# Side-chain changes in a minibinder against a bacterial N-acetyltransferase domain-containing protein

The target was a bacterial N-acetyltransferase domain-containing protein.

Target sequence: MGENNVTQVWSDVIEPLNWDELSALYREAPLGDKKPADLKTVFTNSRFRCFVYENGRLIGVGRALSDGMDCSYICDVAILPSHQNQGLGQAIVAKLVALSVGHKKIILYAVPGKEGFYKKLGFKSMTTAMAIFSNEQGALDGGYVKEN

Starting binder sequence: MKMYRLKADYDEEKGGYDVRVIEEYEYDEKTNVVIVSDNDGYILIDATLEYLDLLKDLVSEEVIDAAAEALKEYLESR

Backbone model:
Amino acid sequence: MGENNVTQVWSDVIEPLNWDELSALYREAPLGDKKPADLKTVFTNSRFRCFVYENGRLIGVGRALSDGMDCSYICDVAILPSHQNQGLGQAIVAKLVALSVGHKKIILYAVPGKEGFYKKLGFKSMTTAMAIFSNEQGALDGGYVKEN
Amino acid sequence: MKMYRLKADYDEEKGGYDVRVIEEYEYDEKTNVVIVSDNDGYILIDATLEYLDLLKDLVSEEVIDAAAEALKEYLESR
């Protein structure tokens, strides 16, 4: 962000979202190959959503599952490569944390090696997190979980 | 720069949106930000008059037109 005529629009509105564009953003970030129909389901079911546009193009996203009171689980934060490393991801996570104020816990798991990014935002490393991944071998290979 | 928070409430009796400015605040001039938030039963828009047109693909023209009128009246009344 540096030109006077460039404006970023921050939105949580789902109806006008281009699901194919969102799918491409995740692929390009990269944060996986996520089908448009699956994205519609997960974003519709997320209490908190963040969509960032620049010149009509979707450049950043994030979401949180929340029960509205106790737990907010932040996930699927992704930034278009051309806009990475400019603070946008941090701003999106900060917005989702702000939306989650009042919850007893705000949790996430980081891509291995990216924990420092979240520590700057006040997150502490969890010592007792447990997960079952549908792609267990992929999660092991990626360093998200350990054997035993 | 000055940003204005507009609240658009749908009024079934009128068949349209009532929009009013509910907050005025200073915003970081290094970033041009227009915020759209859809809360059940109303819409919140943080914008300047210049930037409202950017929202036409995210909310209806009816809401944008009503928001522009509300902001214009607010600015003229000060």

All structures and outcomes here came from comparing computed models of the complex, and none was measured.

## Candidate 1: Val33 to Ile

The starting binder, the first baseline, had no reliable placement on the target. Once its third-strand Val33 was changed to Ile, binding was expected to decrease. The variant could not be placed either, so no contacts explained the drop.

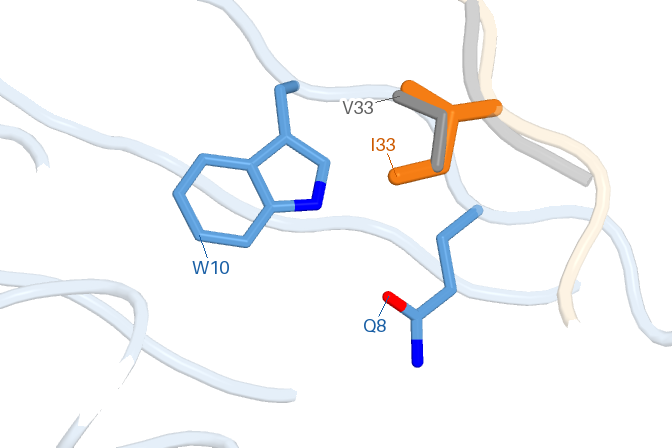
Binder Val33 to Ile, with the old side chain gray, the new one orange, and target Gln8 and Trp10 blue. Throughout, dashed lines are the polar contacts of just the one model drawn; only those that persist from model to model count as bonds in the text.

## Candidate 2: Asn32 to His, Ser37 to Ala, Leu54 to Ala

Binder Asn32 and Ser37 lay in the third strand and Leu54 in the first helix, all without assignable contacts. The model suggested that changing them to His, Ala and Ala hindered recognition of the target. Placement stayed uncertain, leaving the cause open.

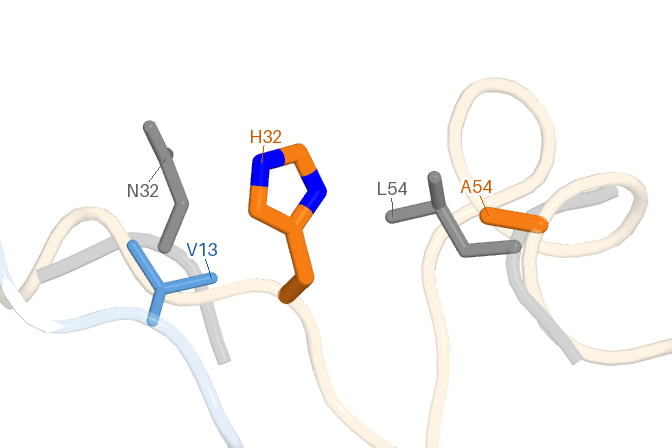
Binder Asn32 to His and Leu54 to Ala with target Val13, the old binder overlaid on the new pose.

## Candidate 3: Val33 to Ala, Val36 to Lys, Ser37 to Asn

These changes shortened Val33, put a charge at position 36 and enlarged Ser37, all binder strand residues with no known partners. Predicted binding weakened relative to the baseline. No dependable complex emerged, though losing two strand-favoring valines may have hurt.

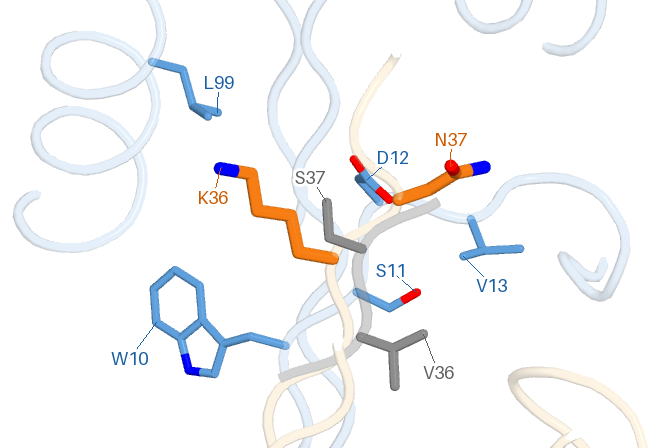
Binder Val36 to Lys and Ser37 to Asn, with target Trp10 through Val13 and Leu99.

## Candidate 4: Ser37 to Thr, Tyr51 to Arg, Asp57 to Ala

Binder Ser37 gained a methyl group, while replacing Tyr51 and Asp57 made the first helix more positive. None had established contacts. In terms of predicted binding, this was a step backward from the baseline, and the geometry was too uncertain to show why.

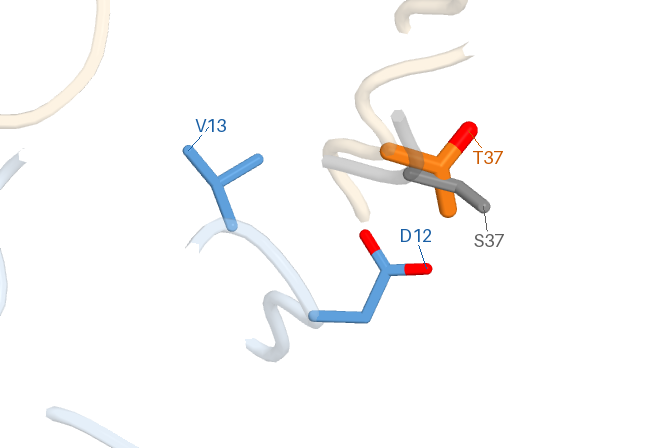
Binder Ser37 to Thr, with target Asp12 and Val13.

## Candidate 5: Ile35 to Gln, Val36 to Ala, Asp57 to Glu

The binder's strand gave up hydrophobic bulk at Ile35 and Val36, and helical Asp57 was lengthened. Their earlier partners were unknown. Together the changes were predicted to make the binder bind worse, again with no trustworthy contacts to interpret.

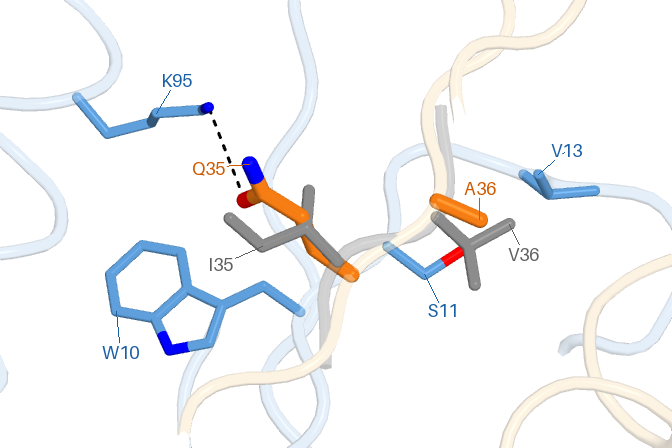
Binder Val36 to Ala and Ile35 to Gln, with target Trp10, Ser11, Val13 and Lys95.

## Candidate 6: Glu29 to Ser, Val33 to Ile, Asp38 to Glu

Binder Glu29 sat in a loop and Val33 and Asp38 in the third strand, with their contacts undefined. Once all three were changed, binding was expected to increase greatly, and this candidate became the baseline.

The binder now settled with its third strand paired alongside a target strand. Ile33 rested on target Trp10, while Glu38 hydrogen-bonded to target Asp12 through a backbone group and lay against target Val13. Ser29 made no consistent contact. The longer Glu may have reached Val13 more easily, but no change could be credited alone. Ile33 had fared worse by itself, so its effect might have depended on the others.

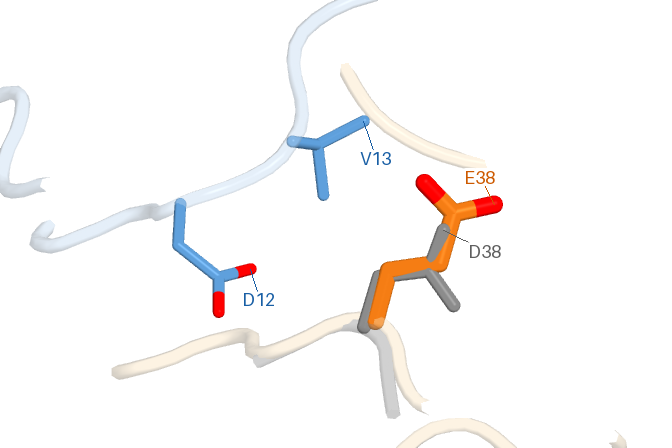
Binder Asp38 to Glu, with target Asp12 and Val13.

## Candidate 7: Asn32 to His, Val34 to Asp, Ser37 to Asn

Binder Asn32 shared backbone hydrogen bonds with target Val6 and Gln8 and leaned on Thr7. Binder Val34 paired likewise with target Gln8 and Trp10, while Ser37 grazed target Asp12. The model suggested that replacing all three severely hindered recognition. The complex became uncertain, perhaps because Asp, a charged residue that forms strands poorly, disturbed the middle of the pairing.

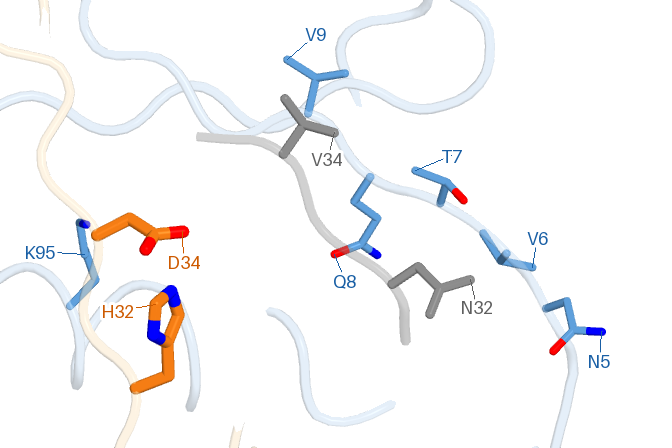
Binder Asn32 to His and Val34 to Asp overlaid on the earlier pose, with target Asn5 through Val9 and Lys95.

## Candidate 8: Asn32 to Leu

Only binder Asn32, the partner of target Val6, Thr7 and Gln8, was changed, this time to Leu. Predicted binding weakened sharply relative to the baseline, and the binder lost its defined position. Leu has the same backbone bonding groups, so its bulky, nonpolar side chain was the likely problem.

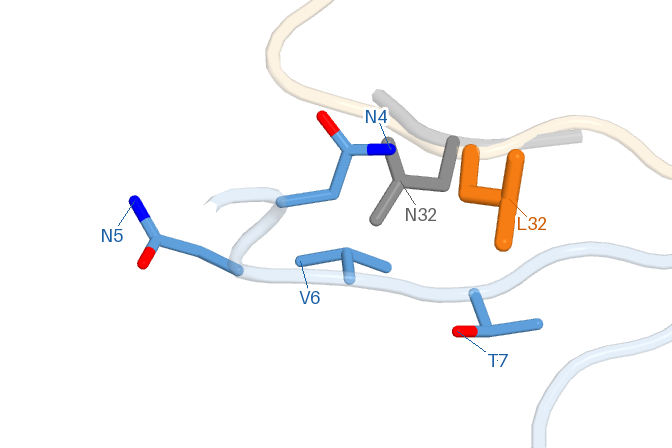
Binder Asn32 to Leu, with target Asn4 through Thr7.

## Candidate 9: Lys30 to Leu, Glu38 to Asp, Tyr51 to Leu

Binder Lys30, in the loop, and Tyr51 only brushed target Glu3 and Thr7 respectively, whereas Glu38 engaged target Asp12 and Val13. For predicted binding, changing them was a large step backward. No reliable arrangement remained. Restoring the shorter Asp38 may have cost the packing on target Val13, though the two leucines could also have contributed.

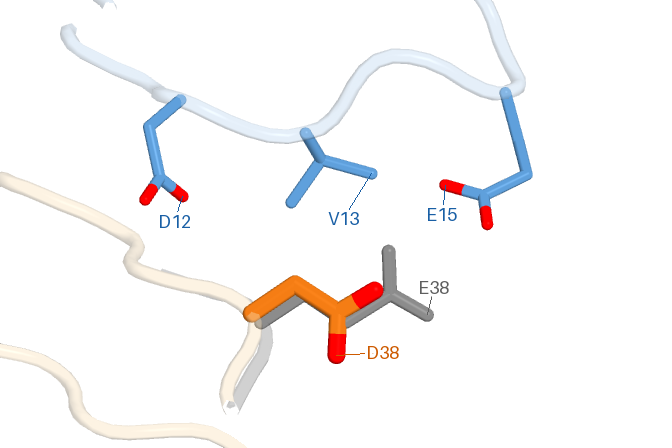
Binder Glu38 to Asp, with target Asp12, Val13 and Glu15.

## Candidate 10: Val34 to Ser, Leu54 to Ile, Asp57 to Glu

Binder Val34 paired with target Gln8 and Trp10, Leu54 covered target Thr7 and Val9, and Asp57 skimmed target Pro16. Their replacements were predicted to make the binder bind far worse. Its placement became unreliable, possibly because Ser supports an extended backbone less well than the branched Val.

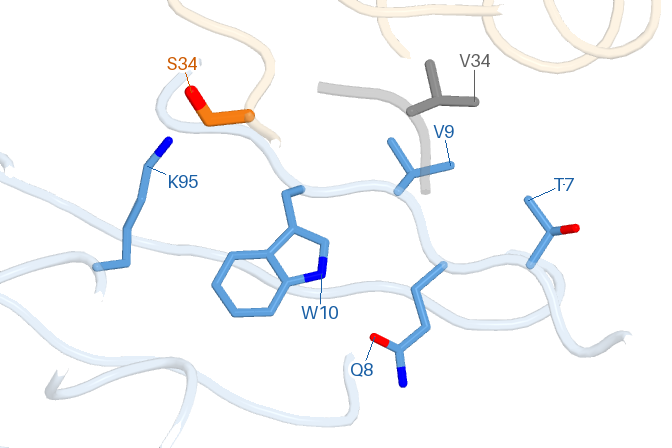
Binder Val34 to Ser overlaid on the earlier pose, with target Thr7 through Trp10 and Lys95.

## Candidate 11: Thr31 to Leu, Ile35 to Arg, Tyr51 to Gln

In the binder's strand, Thr31 lay against target Gln8 and Ile35 against target Trp10, while helical Tyr51 hardly reached target Thr7. Once these were changed, binding was expected to increase, and the candidate became the baseline.

Leu31 touched both target Val6 and Gln8, and binder Val34 gained packing on target Val9. This added hydrophobic contact may have outweighed several apparent costs. Arg35 left target Trp10 and sat near target Lys95, another positive charge, and Gln51 had no lasting contact. Binder Leu54 also loosened from target Thr7 and Val9, as did binder Leu58 from target Pro16.

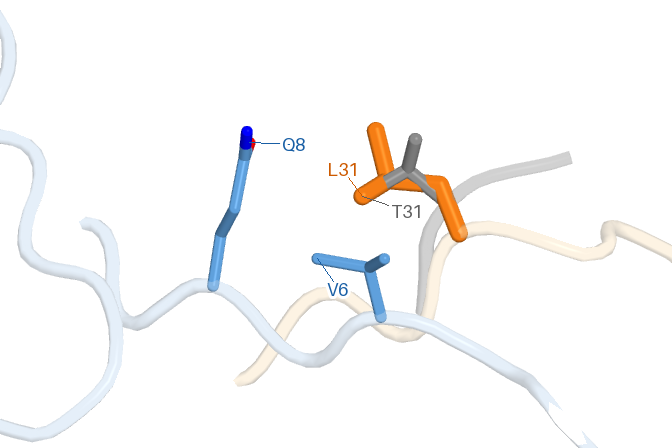
Binder Thr31 to Leu, with target Val6 and Gln8.

## Candidate 12: Ser29 to Tyr, Arg35 to Phe, Leu55 to Val

Binder Ser29 had no regular partner, Arg35 lay near target Lys95, and helical Leu55 grazed target Val9. The model suggested that these changes strongly hindered recognition.

Phe35 rested on target Trp10, Tyr29 stayed free, Val55 still grazed target Val9, and binder Leu54 regained target Thr7. However, target Val6 lost both its packing with binder Leu31 and its backbone bond with binder Asn32, and binder Val36 came off target Ser11. Fraying of the strand pairing probably outweighed the new aromatic contact.

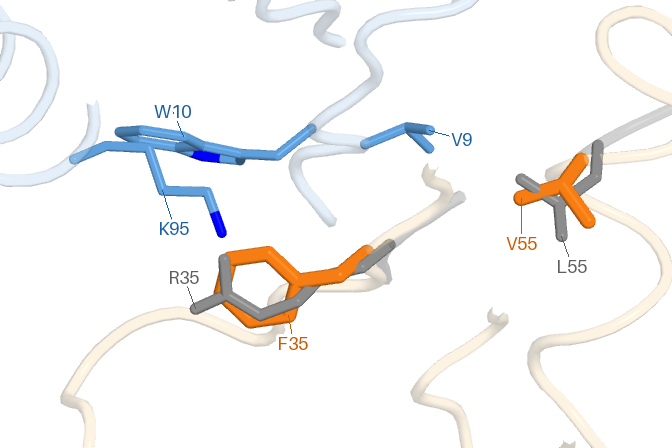
Binder Arg35 to Phe and Leu55 to Val, with target Val9, Trp10 and Lys95.

## Candidate 13: Leu31 to Phe, Ser37 to Asp, Leu58 to Ala

Binder Leu31 covered target Val6 and Gln8, Ser37 brushed target Asp12, and helical Leu58 met target Tyr53. With all three changed, predicted binding fell far below the baseline, and the complex was poorly defined. A rigid Phe ring, an acid beside target Asp12, or an Ala too short to reach Tyr53 could each have been responsible.

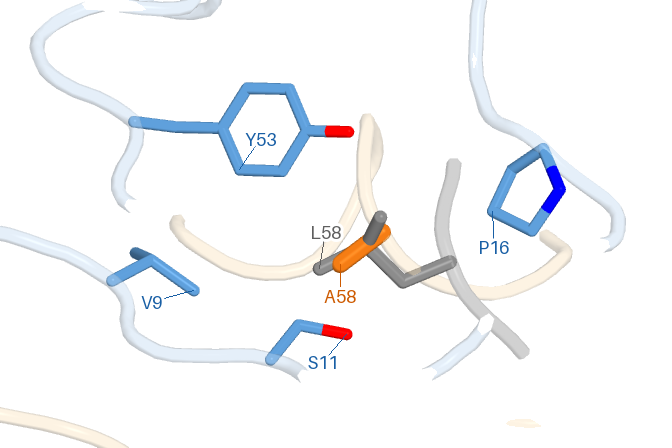
Binder Leu58 to Ala, with target Val9, Ser11, Pro16 and Tyr53.

## Candidate 14: Arg35 to Glu, Leu54 to Ile, Leu55 to Phe

This candidate reversed the charge of binder Arg35 near target Lys95 and reshaped binder Leu54 and Leu55. Both leucines lightly touched target Val9, and Leu54 also brushed target Thr7. In terms of predicted binding, it was a major step backward.

Glu35 formed a salt bridge with target Lys95 and lay on Trp10, while binder Ile54 and Phe55 both pressed against target Val9. These contacts looked favorable and did not explain the loss.

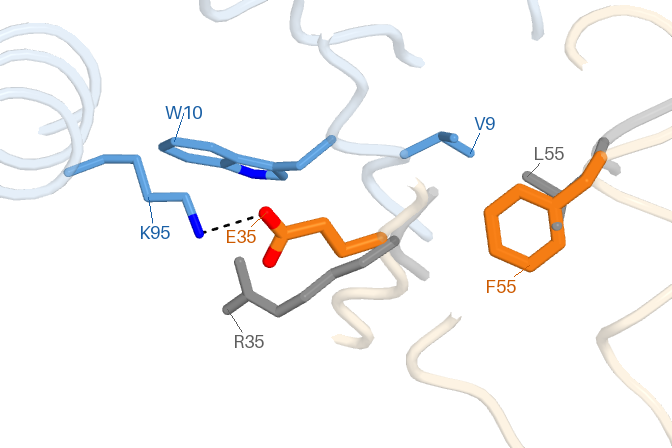
Binder Arg35 to Glu and Leu55 to Phe, with target Val9, Trp10 and Lys95.

## Candidate 15: Leu31 to His, Val34 to Ile, Ser37 to His

Binder Leu31 contacted target Val6 and Gln8, Val34 held target Gln8, Val9 and Trp10, and Ser37 skimmed target Asp12. The changes were predicted to make the binder bind much worse. It could no longer be placed with confidence. His31 may have been too polar for target Val6, or Ile34 too large beside target Val9.

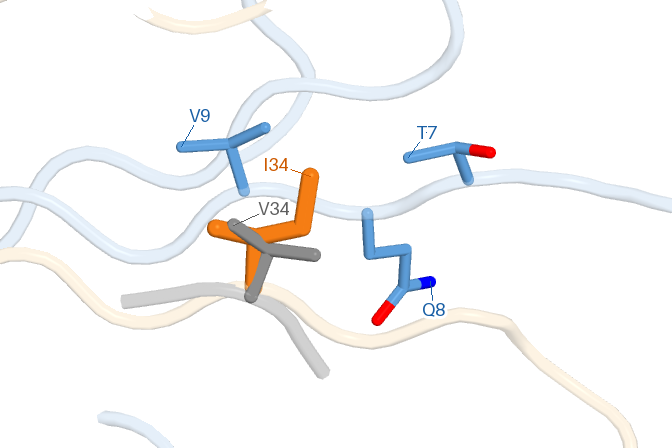
Binder Val34 to Ile, with target Thr7, Gln8 and Val9.

## Candidate 16: Glu38 to Met

Binder Glu38 had a backbone hydrogen bond to target Asp12 and rested on Val13. Once it became Met, binding was expected to decrease. Both contacts survived, although binder Leu58 parted from target Tyr53. Length alone therefore seemed insufficient at position 38, and Glu's charge or polarity may have mattered too.

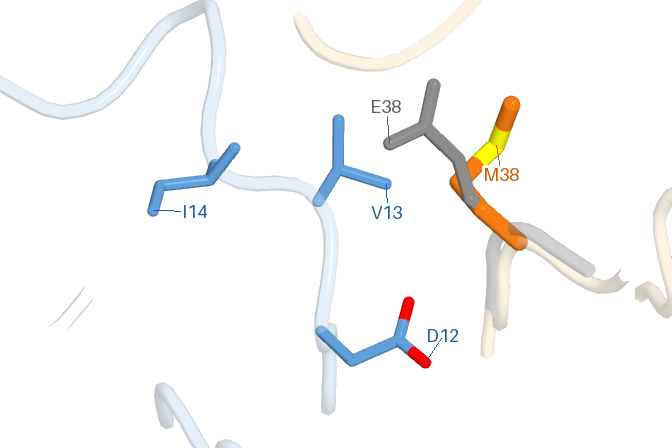
Binder Glu38 to Met, with target Asp12, Val13 and Ile14.

## Candidate 17: Leu31 to Asp, Asn32 to Leu, Val36 to Lys

Binder Leu31 and Asn32 held target Val6 through Gln8. Binder Val36 shared backbone bonds with target Trp10 and Asp12 and nestled against Ser11 and Val13. The model suggested that the three changes greatly hindered recognition, leaving no credible placement. Charges at two hydrophobic positions probably added to the harm Leu32 had shown alone.

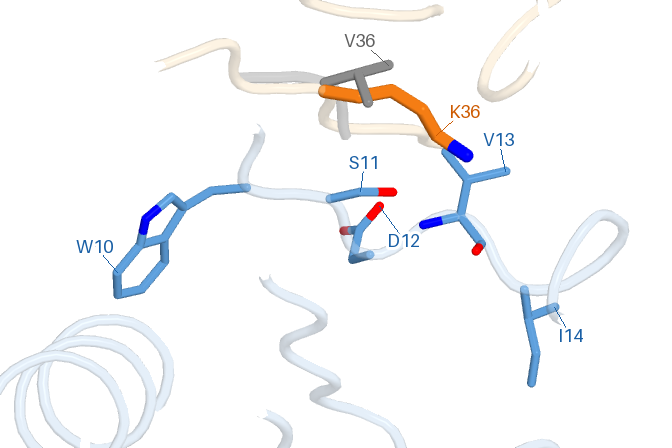
Binder Val36 to Lys overlaid on the earlier pose, with target Trp10 through Ile14.

## Candidate 18: Asn32 to Ser

Binder Asn32, still bonded to target Val6 and Gln8 and leaning on Thr7, was changed to Ser. Predicted binding improved relative to the baseline, and the change was kept. Ser32 made the same contacts, so these did not explain the gain. Given the result with Leu, a small polar side chain may have fitted more comfortably beside target Thr7.

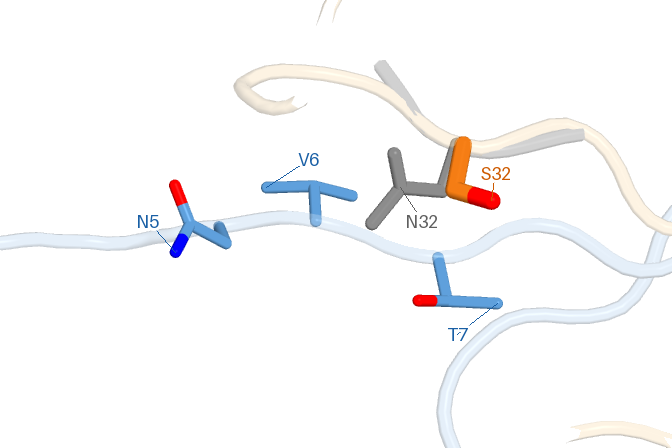
Binder Asn32 to Ser, with target Asn5, Val6 and Thr7.

## The final design

Candidate 18 ranked best, with predicted binding far above the start. It carried Glu29 to Ser, Thr31 to Leu, Asn32 to Ser, Val33 to Ile, Ile35 to Arg, Asp38 to Glu and Tyr51 to Gln.

Final binder sequence: MKMYRLKADYDEEKGGYDVRVIEEYEYDSKLSIVRVSENDGYILIDATLEQLDLLKDLVSEEVIDAAAEALKEYLESR

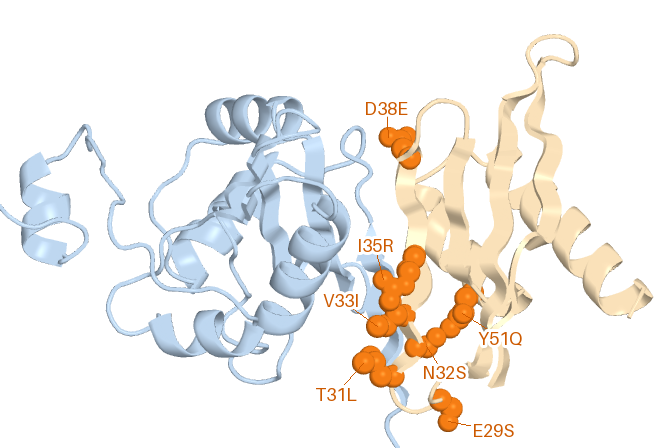
The final complex, with the target pale blue, the binder pale orange, and side chains that differ from the start as orange spheres.

## What this target wants from a binder

The predictions favored a binder strand running along target Val6 to Val13, held by backbone hydrogen bonds at binder positions 30, 32, 34, 36 and 38. Single changes supported a small polar Ser at 32 and Glu over Met at 38.

The other preferences rested on combined changes. The best design kept compact, strand-forming valines at 34, against target Val9, and at 36, against target Ser11 and Val13. Larger aliphatic side chains flanked the pairing, with binder Leu31 on target Val6 and Gln8 and binder Ile33 on target Trp10. From the binder's helix, Leu54 and Leu58 reached target Val9 and Tyr53 respectively.

The predictions disfavored Leu at 32, along with combinations that replaced Val34 or Val36 or put a ring or an acid at 31. Binder Arg35 was tolerated near target Lys95, and candidates that traded it for aromatic packing or a salt bridge, alongside other changes, ranked far lower. An attractive local contact was thus no guarantee of better predicted binding.